# Editing a nanobody against a SnoaL-like protein

The starting design was a 112-residue nanobody set against a largely helical patch of a SnoaL-like protein from an unclassified Paraburkholderia. All structures and effects on binding described here were computed, not measured.

Target: MEKDSTFDQLLSKQALHELVTLYGRAADRGDAGLFASAYHPDATVVSGSYTGPASEFVDLAIGWVRAKVRTYHQFSNELFAVRGDEAIGECYCLCVATQLIDGVPMDNLSGGRYLDRFERRNGIWKFSHRTFVLDWVIEQPSNSKKYPGPRGDWAPHDLVYQHWAAFSNIHGEGNE

Starting nanobody: EVQLVESGGGLVQAGGSLRLSCVASGITSDLRGMAWYRQPPGNERDWVATIGKKSAIYADSVKGRFTVSRDNAKNTLYLQMNSLEPEDTATYYCWDIYRNIWGQGTLVTVSS

In silico complex, binder last:
């Protein structure tokens, strides 16, 4: 595929969209392998009080996420600009992080934006840099009542993992 | 077979110190992110601290009193606990984040 052709632009933006989407799943399932796979080895992150290598951030963030009752990330309002093997983007994020504070479940609902740089290396797009900018936050007691039906869980137990396996896992992993 | 084994727990008076160890065996590659959790009697496991390759983050309840560290040559994770309080009484577990493997825990009892 010729770089920067109309078709390459469209395919690249779709790949960047899926990268952003899978990042959210990796965080919300506490899936360290998937989370790490989103970044190039030399990528960097600015998020909250953290500034540094993405490899360090992945380890810290997954530990932090798995300490929560749950997290839930929703991404939207995506814009991407692609130039050859480099790209930048932005997206909006709504996130709920639920944790116990003195035994009481509290929801931290936040809105913010990711300001991203991407690189395509060996045909694969990944983050080279990610900055999170917090715009607002609401904290409130969480609803303690449970609803019937399937619930979210951590990797590998969440239903999403068997869901994709049923489609013969076209992401390149072997069967079984 | 990969295993994590915690040690160093015991009975200590309030204001005292303990150092916990977590030894990983059967590991064929380097340890990545590691964490300490604790489970107070009759309660859920609570996060204590997480350590990456170069840095660490702590729960607010232990910040300034506990220090996590690692010796990669020995595949060992440490938790130095100072200024212990009765509320720190719990079974302490180590967790290998990337492999999703837990140890069996070591009991710490802090008496007043």
């Amino acid at each position: 595929m010729e770089k920067d052709s109309t078709f390459d632009q469209l395919l690249s933006k779709q790949a960047l969209h899926e990268l952003v989407t899978l990042y959210g799943r990796a965080a919300d399932r506490g899936d360290a392998g998937l989370f790490a796979s989103a970044y190039h080895p030399d990528a960097t992150v600015v998020s909250g009080s953290y500034t540094g290598p993405a490899s360090e951030f992945v380890d810290l963030a997954i530990g932090w996420v798995r300490a929560k009752v749950r997290t839930y990330h929703q991404f939207s309002n995506e814009l991407f600009a692609v130039r050859g093997d480099e790209a930048i983007g932005e997206c909006y994020c709504l996130c709920v992080a639920t944790q116990l504070i003195d035994g009481v479940p509290m929801d931290n609902l936040s809105g913010g934006r990711y300001l991203d740089r991407f690189e395509r290396r060996n045909g694969i797009w990944k983050f080279s840099h990610r900055t999170f900018v917090l715009d607002w936050v609401i904290e409130q007691p969480s609803n303690s009542k449970k609803y019937p039906g399937p619930r979210g869980d951590w990797a590998p137990h969440d239903l999403v993992y068997q869901h994709w396996a049923a489609f013969s896992n076209i992401h390149g992993e072997g069967n079984e | 077979e990969v295993q994590l084994v915690e040690s160093g727990g015991g009975l200590v008076q309030a204001g005292g110190s303990l150092r916990l160890s977590c030894v990983a065996s059967g590991i064929t590659s380097d340890l990545r992110g590691m964490a300490w959790y604790r489970q107070p009697p009759g309660n859920e496991r609570d996060w204590v601290a997480t350590i990456g390759k170069k840095s660490a983050i702590y729960a607010d309840s232990v910040k300034g009193r506990f220090t996590v560290s690692r010796d990669n040559a020995k595949n060992t994770l440490y938790l130095q606990m100072n200024s212990l309080e009765p509320e720190d009484t719990a079974t302490y577990y180590c967790w290998d984040i990337y492999r999703n493997i837990w140890g069996q825990g070591t009991l710490v009892t802090v008496s007043s």

Numbering is sequential along each chain rather than by an antibody scheme. In CDR1, R32 formed a salt bridge with target D59, and the G33 backbone hydrogen-bonded to the same aspartate. In CDR2, the backbones of K53, K54 and S55 hydrogen-bonded to target E56, while T50 and I57 rested on target L60. In CDR3, W95 and N100 met target R66, I97 lay against target I62, and Y98 covered target A32 and G33. Framework residues Y37 and W47 reached target A67.

## G33S

G33S in CDR1 was computed to be unfavorable. The glycine backbone had hydrogen-bonded to target D59, but the mutant could not be placed reliably, leaving serine's contacts unknown. The starting design remained the baseline.

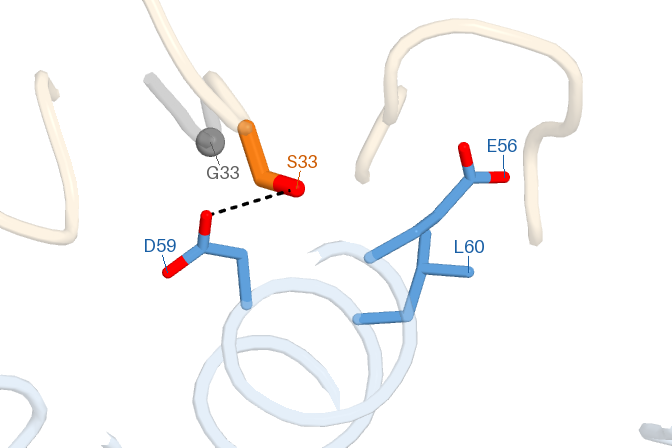
G33S near target E56, D59 and L60, with the old side chain in gray, the new one in orange and target residues in blue. Throughout, dashed lines are the polar contacts of just the one model drawn; a bond that most other predictions lack is treated as absent in the text.

## G33Y

G33Y also gave a poorer predicted binder and was dropped. No dependable binding arrangement emerged. With serine and tyrosine both disfavored, the backbone's close approach to target D59 may have left little room for a side chain.

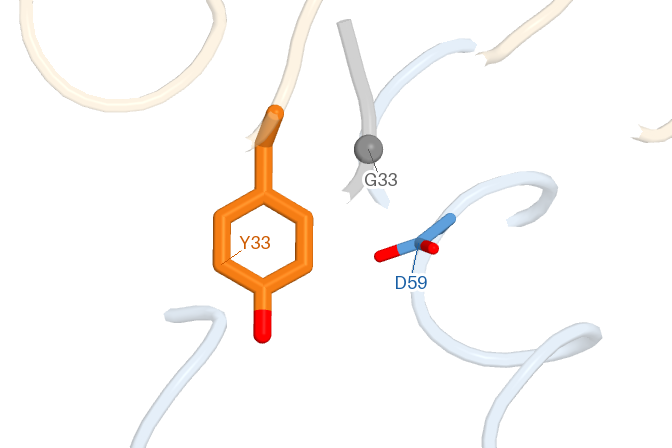
G33Y beside target D59.

## Y98W/N100D

The CDR3 pair Y98W/N100D was a predicted gain and became the baseline. The larger ring of W98 still covered target A32 and G33, extended to A36 and hydrogen-bonded to D59. D100 turned a hydrogen bond with target R66 into a salt bridge. Binder R32 lost its packing against target D59, and binder Y37 its bond to the target G63 backbone. Either edit, or both, could have supplied the gain.

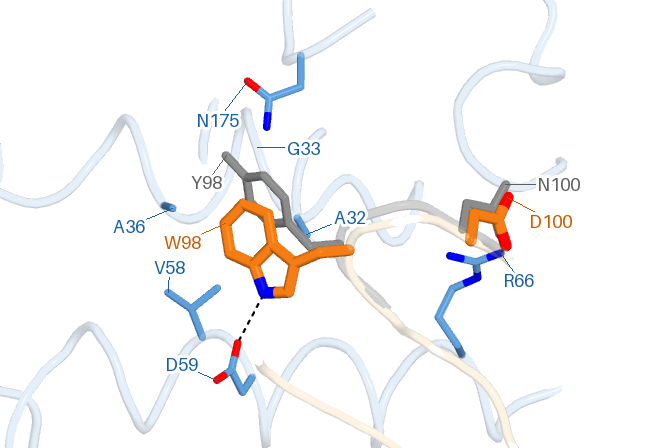
Y98W/N100D with target A32, G33, A36, D59 and R66.

## W95E

W95E in CDR3 was predicted to be damaging and was not kept. Tryptophan had lain against target R66, whereas the mutant had no trustworthy placement. Glutamate could in principle pair with arginine, but apparently did not make up for the broad aromatic face.

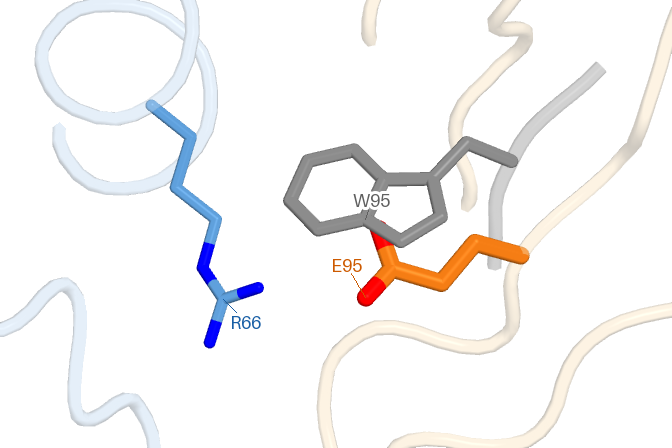
W95E beside target R66.

## W98H

The W98H mutant was expected to be a weaker binder and was set aside. Its position on the target was uncertain. The smaller, more polar histidine probably could not span target A32, G33 and A36 while reaching D59, as tryptophan had.

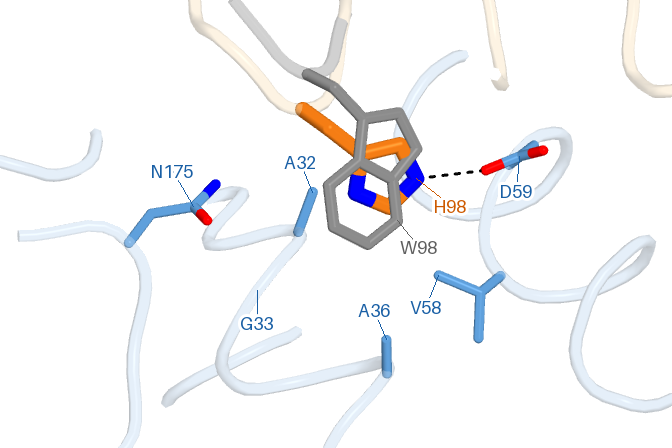
W98H near target A32, G33, A36 and D59.

## G52A

G52A in CDR2 brought a large predicted gain and was carried forward. Glycine had only grazed target E56, D59 and L60, while alanine nestled against them. The added methyl group likely filled a small gap beside the loop holding target E56, and may also have stiffened that loop.

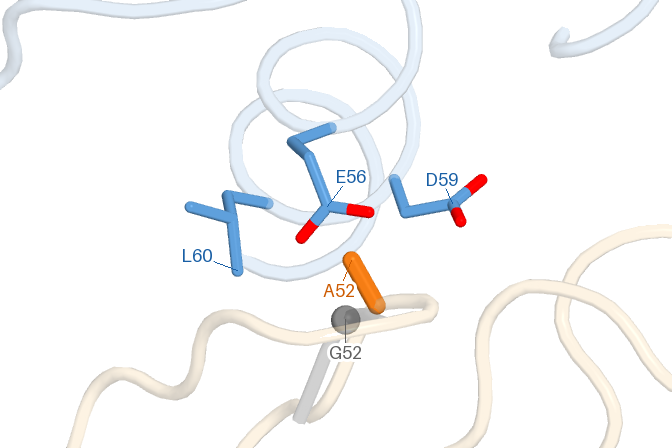
G52A with target E56, D59 and L60.

## D100I

D100I was predicted to be tolerated, with essentially no change, so the baseline kept aspartate. Isoleucine gave up the salt bridge and merely brushed target R66, A155 and P156. Binder Y37 also lost its bond to the target A67 backbone. The salt bridge therefore seemed dispensable.

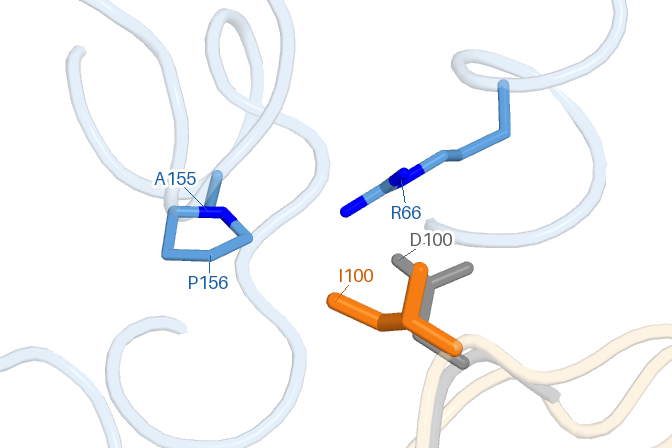
D100I near target R66, A155 and P156.

## G33P/I97V

G33P/I97V was computed to be strongly unfavorable and was discarded. No reliable complex was obtained. Proline lacks the backbone NH that glycine could offer target D59, and valine shortened the side chain that had met target I62, but these possible costs were not separated.

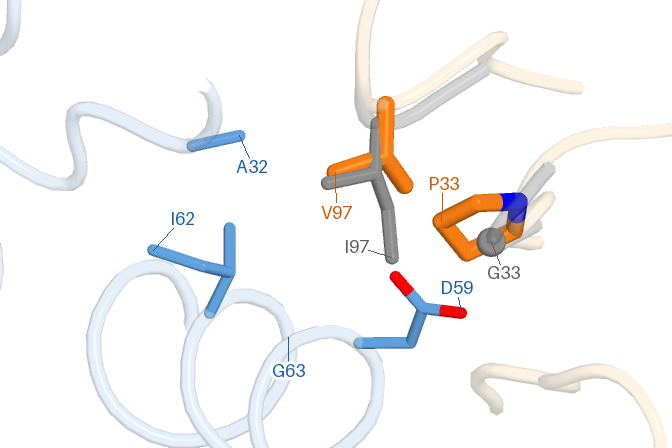
G33P/I97V with target A32, D59, I62 and G63.

## G33N/D100A

A large predicted loss ruled out G33N/D100A, which could not be positioned with confidence. Alanine could not form the salt bridge to target R66, but D100I had lost that harmlessly. Suspicion thus fell mainly on replacing the glycine beside target D59.

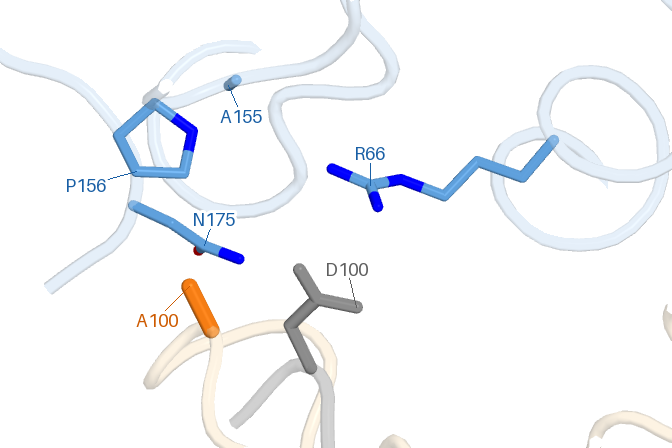
D100A near target R66, A155 and P156.

## R32S

R32S in CDR1 was predicted to be severely damaging, and arginine stayed. In the baseline, R32 made only glancing contact with target D59, and serine did the same, so the contacts did not explain the result. Longer-range attraction to this acidic patch was one possibility.

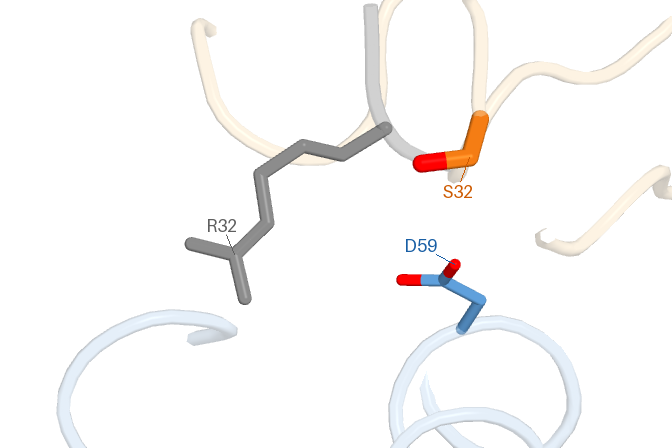
R32S beside target D59.

## I57T/W95F

I57T/W95F made a much poorer predicted binder and was not adopted. The nanobody sat differently: T57 hydrogen-bonded to the target S49 backbone instead of resting on L60, and F95 had no persistent contact with R66 or any other target residue. Either edit might have caused the shift.

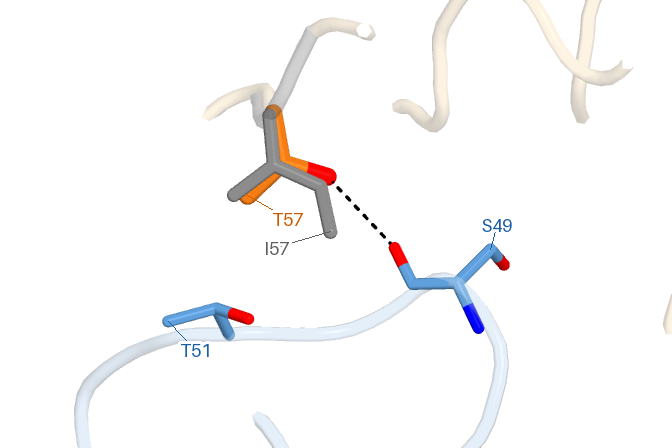
I57T near target S49 and T51, with the old binder overlaid on the new pose.

## W98V

W98V was a large predicted loss, leaving the baseline unchanged. Valine only skimmed target A32, giving up tryptophan's wider coverage and its hydrogen bond to target D59. Binder R32 gained a salt bridge to target D59 and binder I97 met target G63, but these evidently did not compensate.

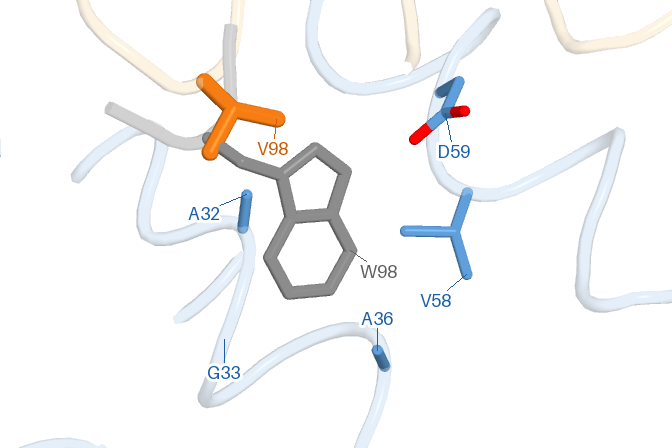
W98V with target A32, G33, A36 and D59.

## A52Y

With A52Y, the nanobody was expected to be a far weaker binder, so alanine was retained. No convincing placement was found. The space among target E56, D59 and L60 presumably suited a methyl group but could not take an aromatic ring.

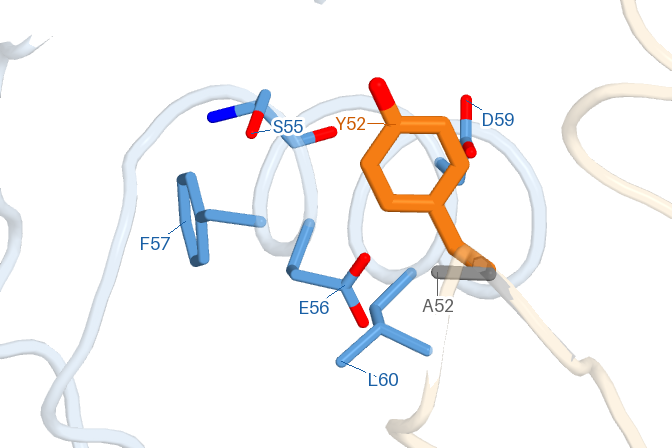
A52Y overlaid on the earlier design's pose, near target E56, D59 and L60.

## R32N/D100S

R32N/D100S was computed to be highly unfavorable and was dropped. N32, like arginine, scarcely met target D59, while S100 replaced the salt bridge to target R66 with a hydrogen bond. The earlier single edits suggested that losing binder R32 mattered more, though this pair could not establish it.

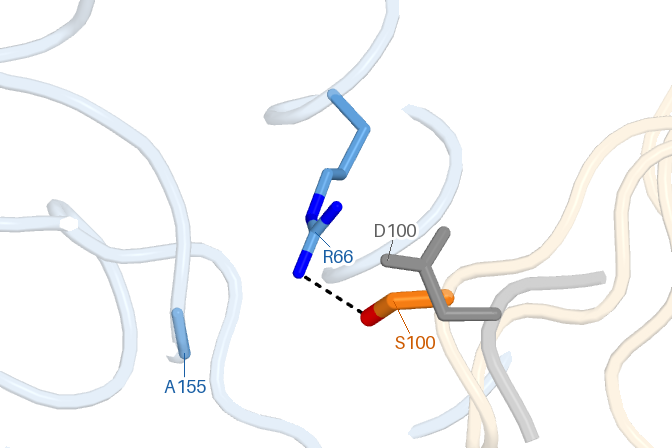
D100S near target R66 and A155.

## I97L

I97L in CDR3 was predicted to be advantageous and joined the baseline. Leucine kept the contact with target I62 and also reached D59. Binder Y37 lost its bond to the target A67 backbone, and binder T50 its packing against target L60. Branching farther from the backbone may have fitted this helix better.

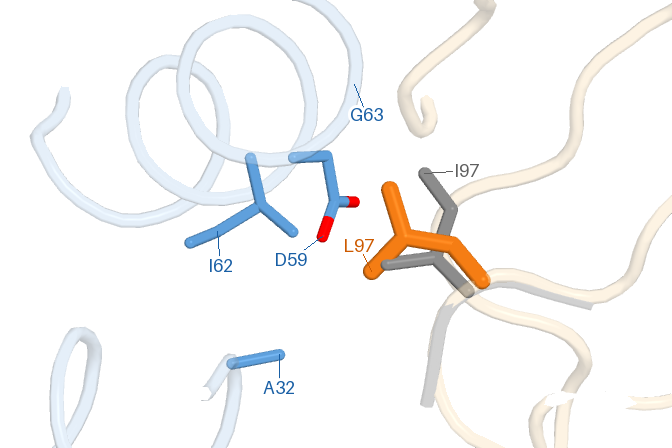
I97L with target A32, D59, I62 and G63.

## K53I

K53I in CDR2 produced a steep predicted loss and was not kept. Lysine had bonded to target E56 through its backbone, and the mutant's placement was unresolved. A β-branched residue may have distorted the loop, or the positive charge may have mattered near the target's acids.

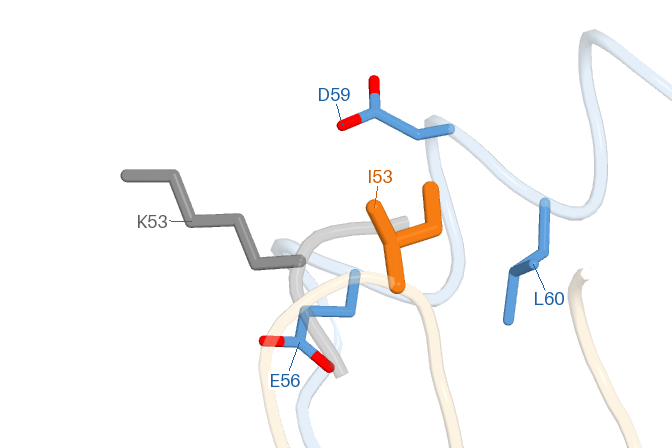
K53I near target E56, D59 and L60.

## G33S on the updated baseline

Tried again, G33S gave a much poorer predicted binder, and glycine stayed. This time serine lay against target D59 and hydrogen-bonded to its backbone and side chain. Binder R32 gained a salt bridge to that aspartate, while binder L97 lost its packing there. The contacts alone did not explain so large a loss; local strain was possible.

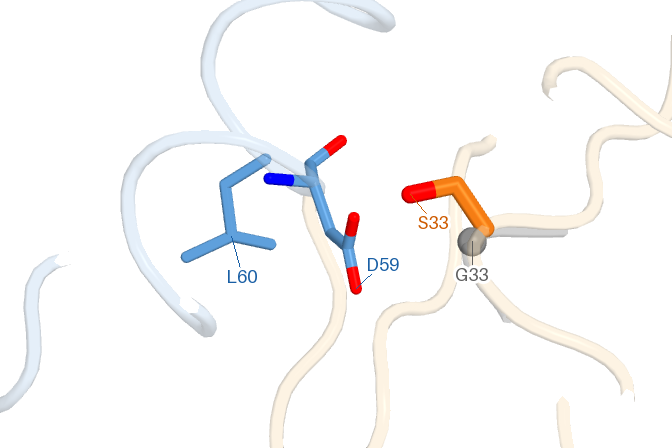
G33S with target D59 and L60.

## W95Y

W95Y was computed to be about neutral and did not replace the baseline. Tyrosine hydrogen-bonded to target R66 where tryptophan had packed, and binder L97 shifted from target D59 and I62 to G63. A different polar aromatic could apparently serve here.

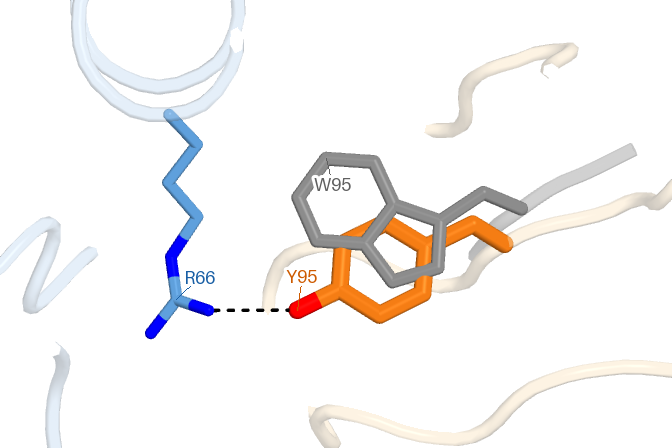
W95Y beside target R66.

## The resulting design and the target's preferences

The best design was G52A/I97L/Y98W/N100D, a far better predicted binder than the start, with a confidently modelled interface.

Final nanobody: EVQLVESGGGLVQAGGSLRLSCVASGITSDLRGMAWYRQPPGNERDWVATIAKKSAIYADSVKGRFTVSRDNAKNTLYLQMNSLEPEDTATYYCWDLWRDIWGQGTLVTVSS

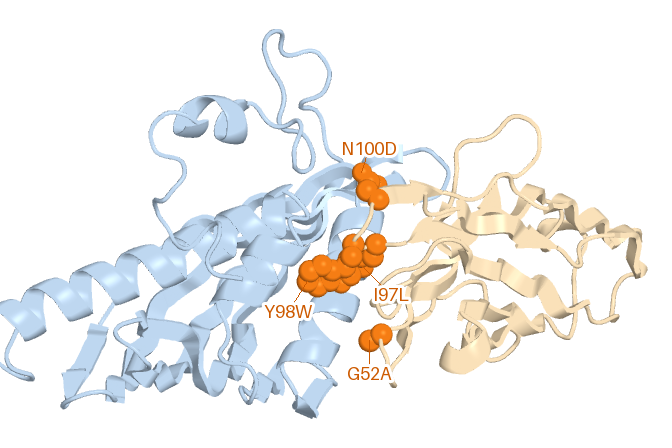
The whole final complex, with the target in pale blue, the binder in pale orange and side chains that differ from the start as orange spheres.

The predictions favored a close fit along the target helix from E56 to A67. At its acidic end, they preferred glycine at binder position 33, alanine at 52, and the binder's K53–S55 backbone holding target E56. Binder R32 and K53 were worth keeping, possibly for their charge. Farther along, binder I57 covered target L60 and W64, and binder W47 met target A67, though neither was tested alone.

In CDR3, the predictions favored leucine at 97 against target D59 and I62, tryptophan at 98 across target A32, G33 and A36, and tryptophan or tyrosine at 95 beside target R66. Binder position 100 accepted either aspartate or isoleucine. The binder edits they argued against were adding a side chain at 33, a bulky ring at 52, glutamate at 95, a smaller residue at 98, and the neutral replacements tried at 32 and 53.